Mutations at the interface of a minibinder and a Methyloglobulus cupin domain

The target, a quercetin 2,3-dioxygenase C-terminal cupin domain-containing protein from Methyloglobulus sp., has the sequence: MVQTKTTRIEPTLCKKFLNQPDYINRLSCILSPDGLDGSLVIQQDALVYYYLATSANSLTYTAKSENRRIFIYLIAGDISINTEKLMKGDGCGLIGYRNIELTTSTDAEFLLFDLKD

The starting design, a 92-residue minibinder, has the sequence: MELLVRFRQRTADGSVRTRVFRRDEGSDDIYVFENLDPEADEVAEEESPEQVIKDLIQNIQSEFSPPGNFENASIDAARFDRLRRYILELRR

The two are predicted to dock like this:
């Protein structure tokens, strides 16, 4: 919401932060071969997601197909992928999983790559 | 349920420590690349976001390709930080 034609300067910055990007507590598709969810289009059979937690969450990522190679890189915080716990700076690769269960700490930040086999 | 393969940090001086853990035999594996902190590597600041992403995907696919040579597996962690920075710039 812009300043609504009034002359008073309002805390617009606060409203702008409340209109948070789509990666807050959600997997946001950043890159895809077909522009999924308004993502940037790349000429490769790959999807790239970004996630920034502000609360602890559980979610399921469903791979594009049964034969994908999933790679997750943990930038900050803690996550569990299925039953395996990662620390900041760890990466985790999965092959042959259609559904992947993720749990995040309150400050988790990670990238997820859904790659061609 | 899943197999974890842990890769240790690659260093520029050729000191590579790779640790591999397998639970299941076969092609359906989980791989954990431990300690991918980019402190040891530097990335050219001129690389475009598209090139960083392309190189990162190729790096991941090349190293994460069973039954590859996991003892020398290396993923350039600095590119993850570059990609993160580009995402935040694109989505602000």
């Amino acid at each position: 919401m812009v300043q609504t034609k009034t002359t008073r300067i309002e805390p617009t910055l606060c409203k702008k932060f409340l209109n948070q990007p789509d990666y807050i507590n959600r997997l946001s598709c950043i890159l895809s071969p077909d522009g999924l969810d308004g993502s940037l289009v790349i000429q490769q059979d790959a999807l790239v997601y970004y996630y920034l937690a502000t609360s602890a969450n559980s979610l399921t990522y469903t791979a594009k197909s049964e034969n994908r190679r999933i790679f997750i890189y943990l930038i900050a915080g803690d996550i569990s992928i299925n039953t395996e716990k990662l620390m900041k700076g760890d990466g985790c690769g999965l092959i042959g999983y259609r559904n992947i269960e993720l749990t995040t700490s309150t400050d988790a930040e990670f990238l997820l790559f859904d790659l061609k086999d | 349920m899943e197999l974890l393969v842990r890769f240790r940090q690659r260093t520029a001086d050729g000191s590579v420590r790779t640790r591999v853990f397998r639970r299941d035999e076969g092609s359906d594996d989980i791989y954990v690349f431990e300690n991918l902190d980019p402190e040891a590597d530097e990335v050219a600041e001129e690389e475009s976001p598209e090139q960083v992403i392309k190189d990162l995907i190729q790096n991941i696919q090349s190293e994460f390709s069973p039954p590859g040579n996991f003892e020398n597996a290396s993923i350039d962690a600095a590119r993850f930080d570059r990609l993160r920075r580009y995402i935040l710039e694109l989505r602000r």

The site consists mostly of β-strands. The binder's third strand pairs with the target backbone at Gly91, Gly93 and Ile95, while its two helices cover a hydrophobic face that includes target Phe71, Tyr73, Leu111, Phe113 and Leu115. Charged target residues, among them Asp22, Arg69 and Glu109, offer polar partners. Binding has not been measured, and every structure and outcome here is a computational prediction. Each trial mutates the working design, meaning the best binder so far, and is judged against it.

1. The p.Asp28Ile variant is predicted to be affinity-neutral. In the binder's third strand, Asp28 only grazes target Ile95 and Gly96, whereas isoleucine rests against target Tyr97. A nonpolar side chain suits an aromatic neighbour, but this contact apparently adds little, and the starting design stays.

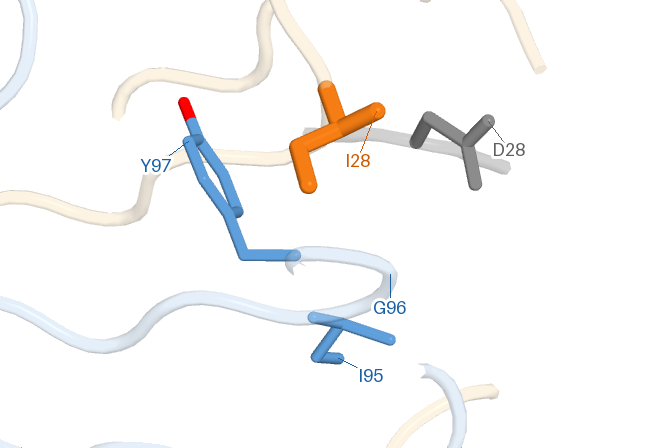
The p.Asp28Ile site beside target Ile95, Gly96 and Tyr97, with the old side chain gray, the new one orange and target residues blue. Here and below, any dashes link polar atoms that lie close in one sampled model; the discussion ignores those that don't recur across predictions.

2. Together, p.Ile30Leu, p.Leu56Lys and p.Ile75Trp are modelled as a large regression. The original side chains all make hydrophobic contacts: strand residue 30 with target Leu94 and Tyr97, first-helix residue 56 with target Phe113, and loop residue 75 with target Phe71. The variant cannot be placed reliably on the target. Burying a charge or crowding in a tryptophan could be responsible.

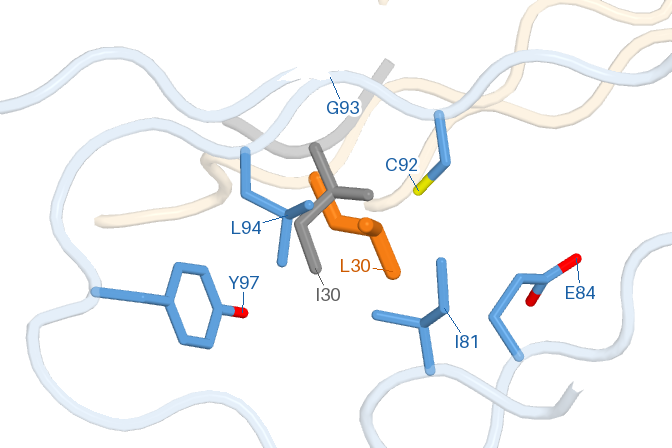
The p.Ile30Leu site with target Cys92, Leu94 and Tyr97.

3. For p.Glu63Phe, predicted affinity is improved. The glutamate, in a binder loop, has no lasting contact, and its replacement just reaches target Phe71. The binder shifts, bringing its Phe64 against that ring while its residues 29 and 30 lose their strand contacts. An uncharged aromatic group may suit this hydrophobic margin, though so light a touch hardly explains the gain. The mutation is carried forward.

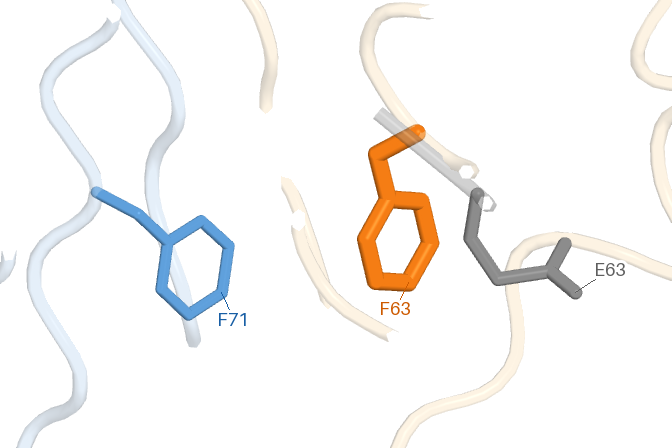
The p.Glu63Phe site with target Phe71.

4. Compared with the working design, the variant bearing p.Asp13Asn, p.Asp28Arg and p.Asp29Glu is expected to bind more tightly. None of the aspartates holds a steady contact, nor does the new loop residue Asn13. As the binder repositions, its Arg28 lies along target Gly96 and Tyr97, and Glu29 restores the backbone hydrogen bond to target Ile95. Binder Met1 and Arg23 also engage target Glu84. Better pairing at this end of the strand may explain the gain, but credit cannot be divided. All three mutations are retained.

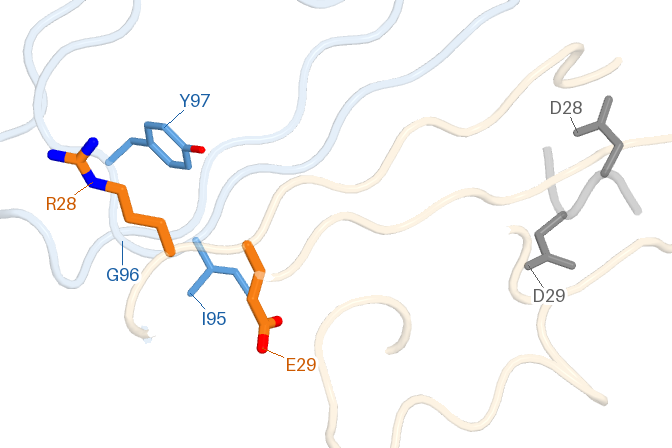
The p.Asp28Arg and p.Asp29Glu sites near target Ile95, Gly96 and Tyr97, with the old binder superposed on the new pose.

5. The computed verdict on p.Ile53Leu, p.Gln61Asp, p.Phe64Lys and p.Arg91Leu is strongly unfavorable. In the first helix, residue 53 leaves target Leu31, and residue 61 loses target Arg69, Leu115 and Lys116. Loop residue 64 gives up target Arg69, Gly93 and Ile95. In the second helix, leucine cannot reproduce the salt bridge from Arg91 to target Asp22. The binder shifts, and the losses are too widespread to assign blame.

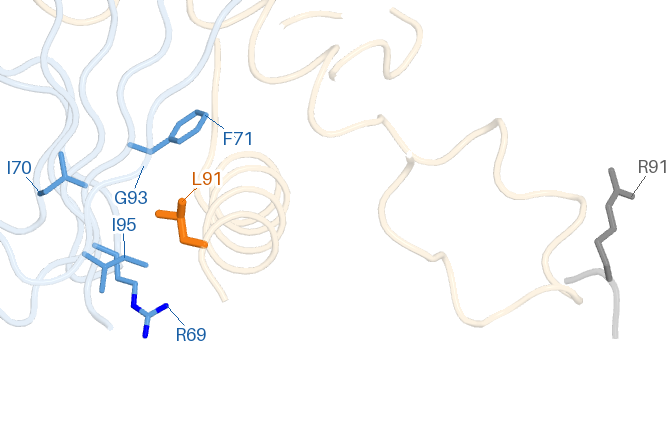
The p.Arg91Leu variant, with the old binder superposed on the new pose and target Arg69, Phe71 and Ile95 drawn.

6. The combination of p.Gln61Asp, p.Phe64Lys, p.Phe70Ile and p.Arg79Phe is predicted to reduce affinity sharply. Binder residues 70 and 79 have no steady contact before or after. In a shifted pose, binder Lys64 reaches target Arg69, Leu115 and Lys116, but Asp61 again finds no partner. Aspartate may be too short to replace glutamine here, although it is not tested alone.

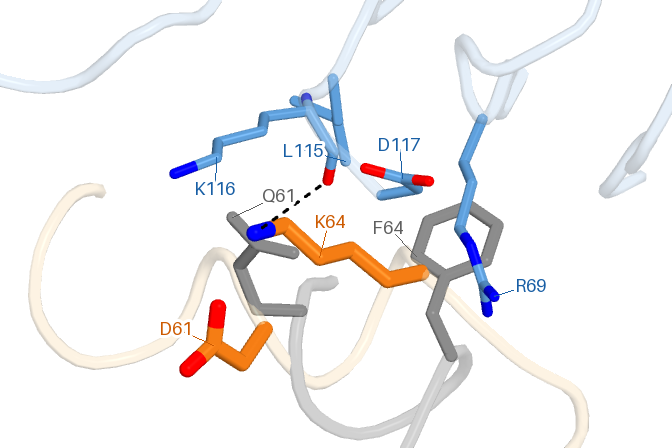
The p.Phe64Lys and p.Gln61Asp sites near target Arg69, Leu115 and Lys116, with the old binder superposed on the new pose.

7. With p.Arg23Lys, p.Phe33Ile, p.Leu83Ser and p.Ile87Gly, the model indicates a steep decline from the working design. Binder Lys23 preserves the salt bridge to target Glu84, and Ile33 keeps both the strand pairing and contact with target Phe71. The second helix changes more: Leu83 covers target Leu111 and Phe113, and Ile87 covers target Ile30 and Tyr50, whereas serine and glycine merely skim the surface. Lost hydrophobic bulk is the likeliest cause.

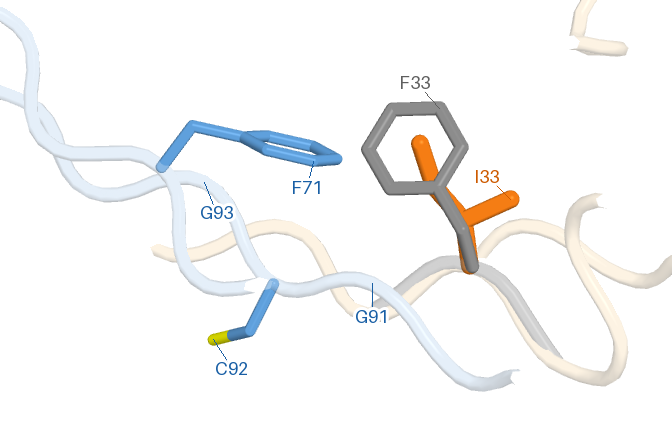
The p.Phe33Ile site with target Phe71, Gly91, Cys92 and Gly93.

8. For p.Val32Ile, p.Ile60Leu and p.Gln61Glu, computed affinity is essentially unaltered. Binder strand residue 32 adds target Cys92 to its contact with target Glu84. Leu60 fills the same place as isoleucine against target Phe71, Phe113 and Leu115. Glu61 gives up glutamine's hydrogen bonds but lies against target Lys116. These conservative exchanges seem to balance, and none is adopted at this point.

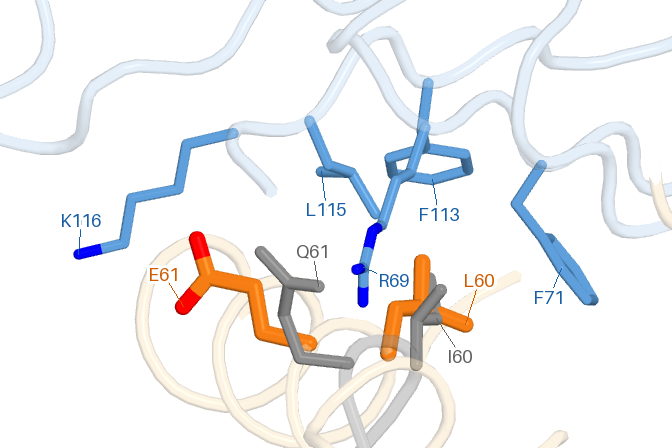
The p.Ile60Leu and p.Gln61Glu sites with target Phe71, Phe113, Leu115 and Lys116.

9. The variant with p.Pro38Ser, p.Leu56Tyr, p.Ile60Tyr and p.Phe64Ile is expected to bind more weakly than the working design. Binder loop residue 38 loses a faint contact with target Tyr73, while Tyr56 still meets target Phe113. Tyr60 no longer reaches target Leu115, and Ile64 retains only target Arg69. Binder Phe80 also leaves target Phe71, suggesting that the bulkier tyrosines may disturb how the helices sit.

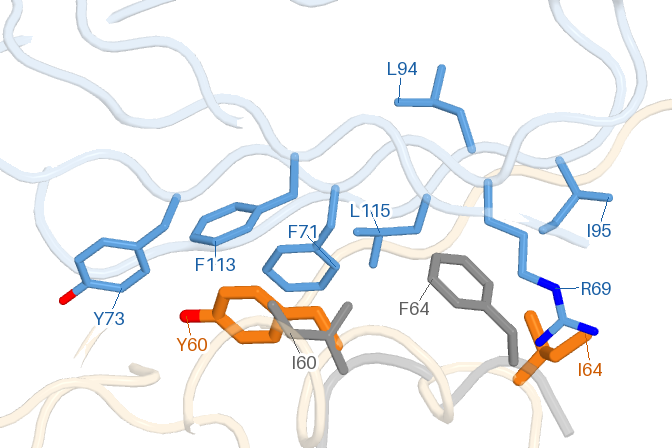
The p.Phe64Ile and p.Ile60Tyr sites with target Arg69, Phe71, Phe113 and Leu115.

10. On its own, p.Leu83His is judged highly unfavorable for predicted binding. Leucine nestles against target Leu111 and Phe113, but histidine makes no stable contact. The binder moves, and its Ile87 parts from target Tyr50. A polar ring appears poorly suited to this nonpolar patch, consistent with the result for serine in trial 7.

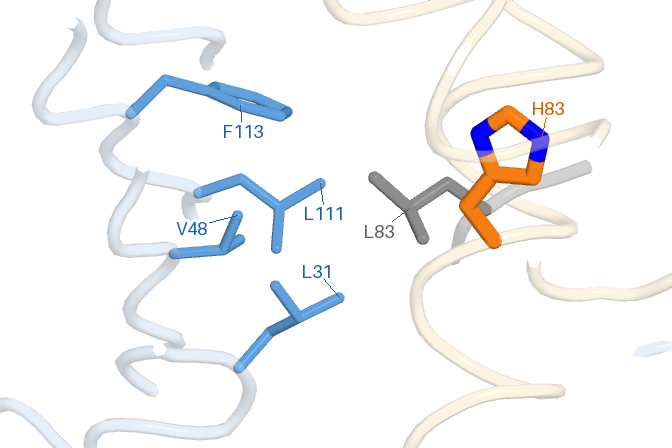
The p.Leu83His site with target Leu31, Val48, Leu111 and Phe113.

11. The p.Arg91Tyr mutation is modelled as affinity-neutral. At the end of the second helix, arginine forms a salt bridge with target Asp22, touches target Tyr23 and hydrogen-bonds to the backbone of target Cys29. Tyrosine instead hydrogen-bonds to Asp22 and spreads over target Leu18 and Gln20 to Tyr23. Broader packing may compensate for the lost charge pair. Arginine stays.

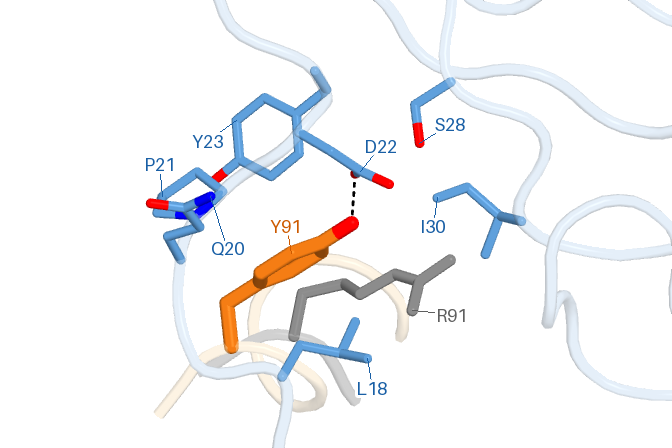
The p.Arg91Tyr site with target Leu18, Gln20, Pro21, Asp22 and Tyr23.

12. For p.Met1Arg, the prediction is no appreciable change from the working design. The binder's terminal methionine touches target Glu84, but arginine makes no persistent contact despite its complementary charge. Elsewhere, binder Asn35 gains contact with target Gly89 as binder Leu36 loses it. The terminus seems unimportant, and methionine remains.

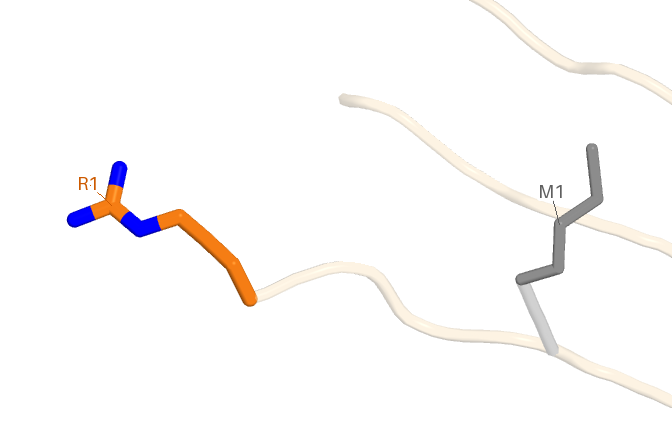
The p.Met1Arg site, with the old binder superposed on the new pose and no target residue near enough to draw.

13. For p.Ile60Leu, p.Gln61Glu, p.Phe64Lys and p.Arg85Glu together, predicted affinity rises. Binder Leu60 preserves the hydrophobic contacts, and Glu61 lies against target Leu115 and Lys116. Lys64 abandons phenylalanine's contacts, while second-helix residue 85 has none before or after. Binder Arg22 takes over the salt bridge to target Glu84, binder Tyr31 gains target Phe71, and binder Glu34 gains target Asp90. The first two mutations also occur in the neutral trial 8, so the gain may involve the other two, though their own contacts do not explain it. Lys64 is evidently tolerable here, which points suspicion toward Asp61 in trials 5 and 6. All four are carried forward.

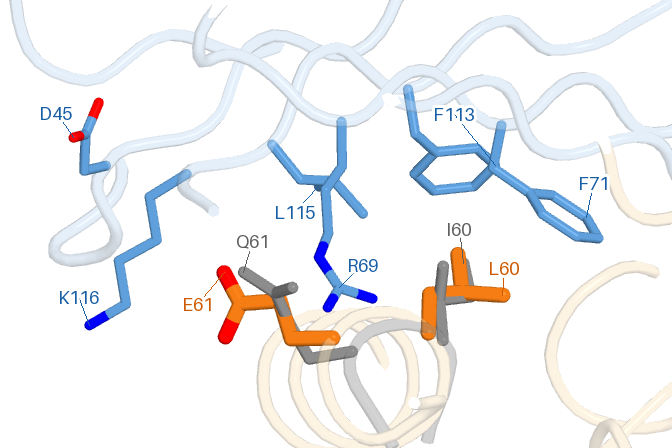
The p.Ile60Leu and p.Gln61Glu sites with target Arg69, Phe71, Phe113, Leu115 and Lys116.

14. Against the new working design, the variant with p.Thr18Tyr, p.Phe33Leu and p.Pro38Asp is expected to bind far more weakly. Of the original residues, only binder Phe33 steadily engages the target, through a backbone hydrogen bond to Gly91. No dependable binding arrangement emerges for the variant. The contacts do not explain this, although replacing proline could loosen the loop after the pairing strand.

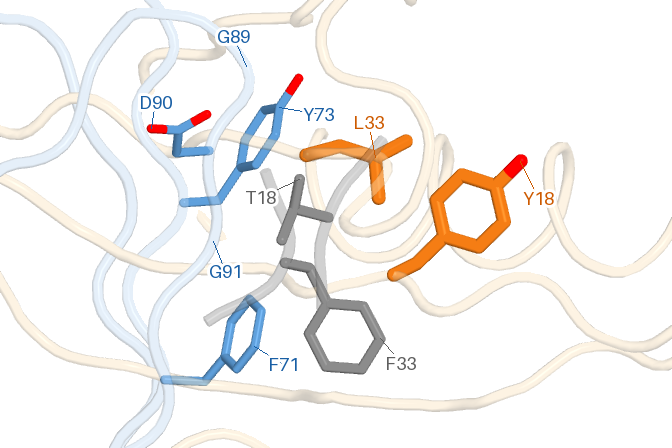
The p.Phe33Leu and p.Thr18Tyr sites on the earlier design's pose, with target Phe71, Tyr73 and Gly91.

15. The model's assessment of p.Glu34Arg is unfavorable for binding. In the pairing strand, glutamate lies against target Asp90. Arginine forms a salt bridge with that residue and a hydrogen bond to the backbone of target Lys85. The chemistry looks more complementary, so the contacts leave the decline unexplained, and glutamate is kept.

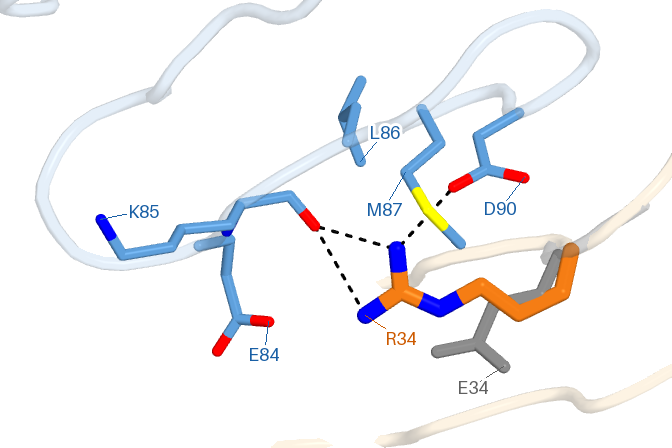
The p.Glu34Arg site with target Glu84, Lys85 and Asp90.

16. Jointly, p.Phe33Leu, p.Asp81Glu and p.Leu90Arg are predicted to lower affinity. Binder Leu33 maintains the backbone bond to target Gly91 and touches target Phe71. In the second helix, residue 81 stays out of contact, and residue 90 trades a glancing contact with target Ile30 for one with target Leu40. Binder Tyr31 loses target Ile95. A charge beside these nonpolar residues may be costly, but the cause is unresolved.

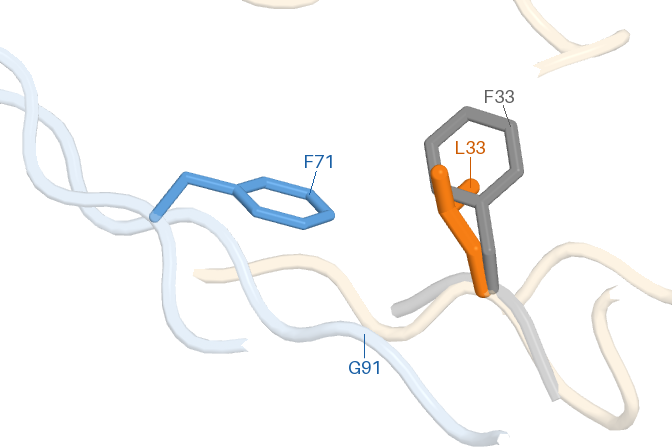
The p.Phe33Leu site with target Phe71 and Gly91.

17. The set p.Glu29Trp, p.Asn35Gln, p.Leu36Phe and p.Phe63Arg is computed to be a major step back. Binder residues 29 and 63 keep their backbone hydrogen bonds to target Ile95 and Arg69, respectively. After the pairing strand, however, Gln35 loses the hydrogen bond to target Asp90, and Phe36 loses both leucine's packing against target Tyr73 and its backbone bond to target Gly89. Larger side chains may not fit this loop.

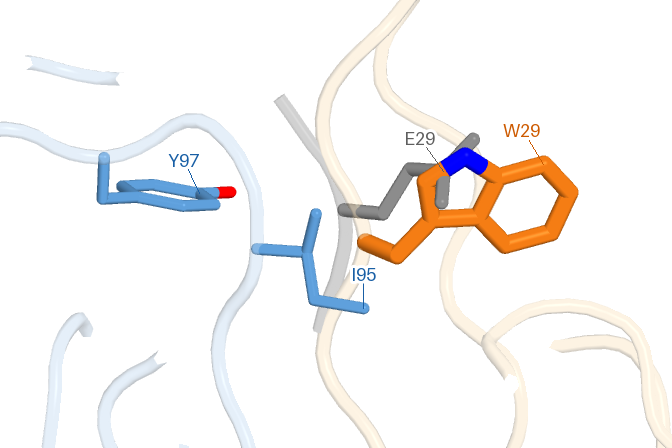
The p.Glu29Trp site with target Ile95 and Tyr97.

18. For p.Lys54Ala, p.Leu60Phe, p.Glu61Asp and p.Phe80Gln, predicted affinity is severely compromised. The model finds no trustworthy placement. In the working design, Lys54 touches target Gln44, Leu60 and Glu61 share target Leu115, and Phe80 spans target Phe71, Tyr73, Leu111 and Phe113. Making that central phenylalanine polar is a plausible cause, but an aromatic residue at 60 and aspartate at 61 also accompany earlier declines.

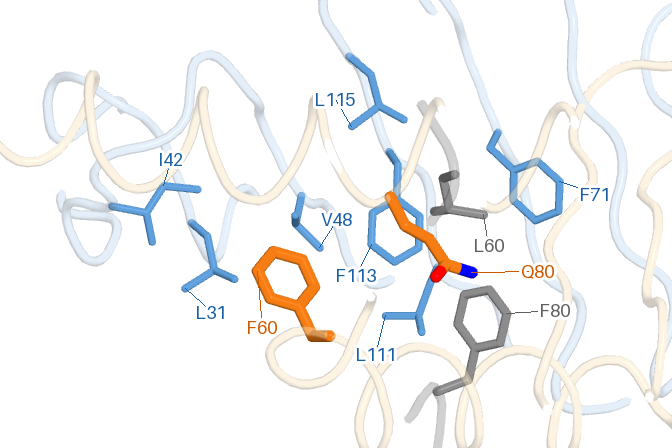
The p.Leu60Phe and p.Phe80Gln sites on the earlier design's pose, with target Phe71, Leu111, Phe113 and Leu115.

19. The p.Arg28Asn variant is expected to bind much more weakly than the working design. Binder Arg28 lies along target Gly96 and Tyr97, and with asparagine the complex cannot be modelled reliably. Arginine's length and charge may help secure this end of the strand. Touching Tyr97 is probably not enough, since isoleucine does so without benefit in trial 1.

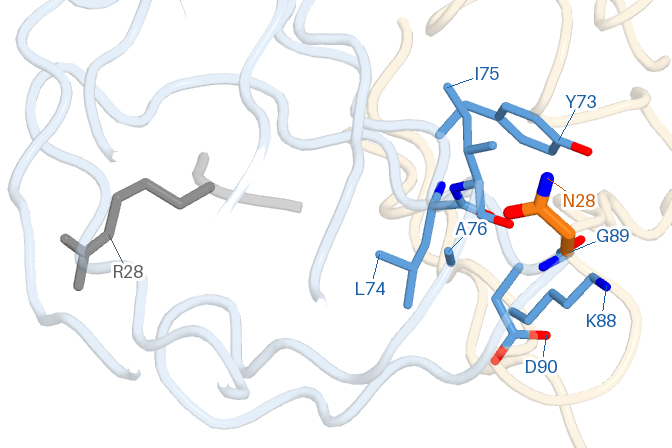
The p.Arg28Asn variant on the earlier design's pose, with target Tyr73, Ile75, Lys88 and Asp90 drawn.

The best design overall comes from trial 13. It carries p.Asp13Asn, p.Asp28Arg, p.Asp29Glu, p.Ile60Leu, p.Gln61Glu, p.Glu63Phe, p.Phe64Lys and p.Arg85Glu, and it is predicted to bind far better than the starting design, through a confidently modelled interface.

Its sequence is: MELLVRFRQRTANGSVRTRVFRRDEGSREIYVFENLDPEADEVAEEESPEQVIKDLIQNLESFKSPPGNFENASIDAARFDRLREYILELRR

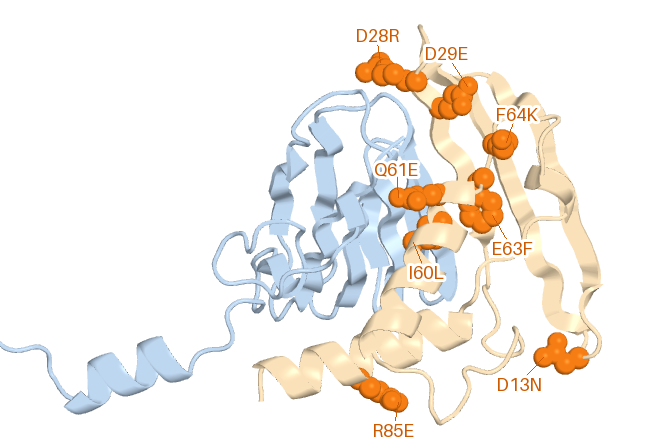
The final complex, with the target pale blue, the binder pale orange and side chains that differ from the start shown as orange spheres.

The predictions favor a binder that combines strand pairing with close hydrophobic packing. Binder residues 29 to 36 should follow the target backbone from Ile95 to Gly89, with arginine at 28 beside target Tyr97 and with Asn35 and Leu36 preserved in the following loop. Over target Phe71, Leu111, Phe113 and Leu115, the favored binder residues are leucine at 56 and 83, leucine or isoleucine at 60, and phenylalanine at 80, with Ile87 covering target Ile30 and Tyr50. At the margins, binder position 61 accepts glutamine or glutamate, 63 prefers phenylalanine to glutamate, and 91 accommodates arginine or tyrosine beside target Asp22.

The clearest predicted liabilities, each tested alone, are histidine at binder position 83, asparagine at 28 and, less severely, arginine at 34, despite its added salt bridge. Combined mutations argue more tentatively against aspartate at 61, aromatic residues at 60, replacement of Phe33, and small or polar side chains on the second helix's hydrophobic face.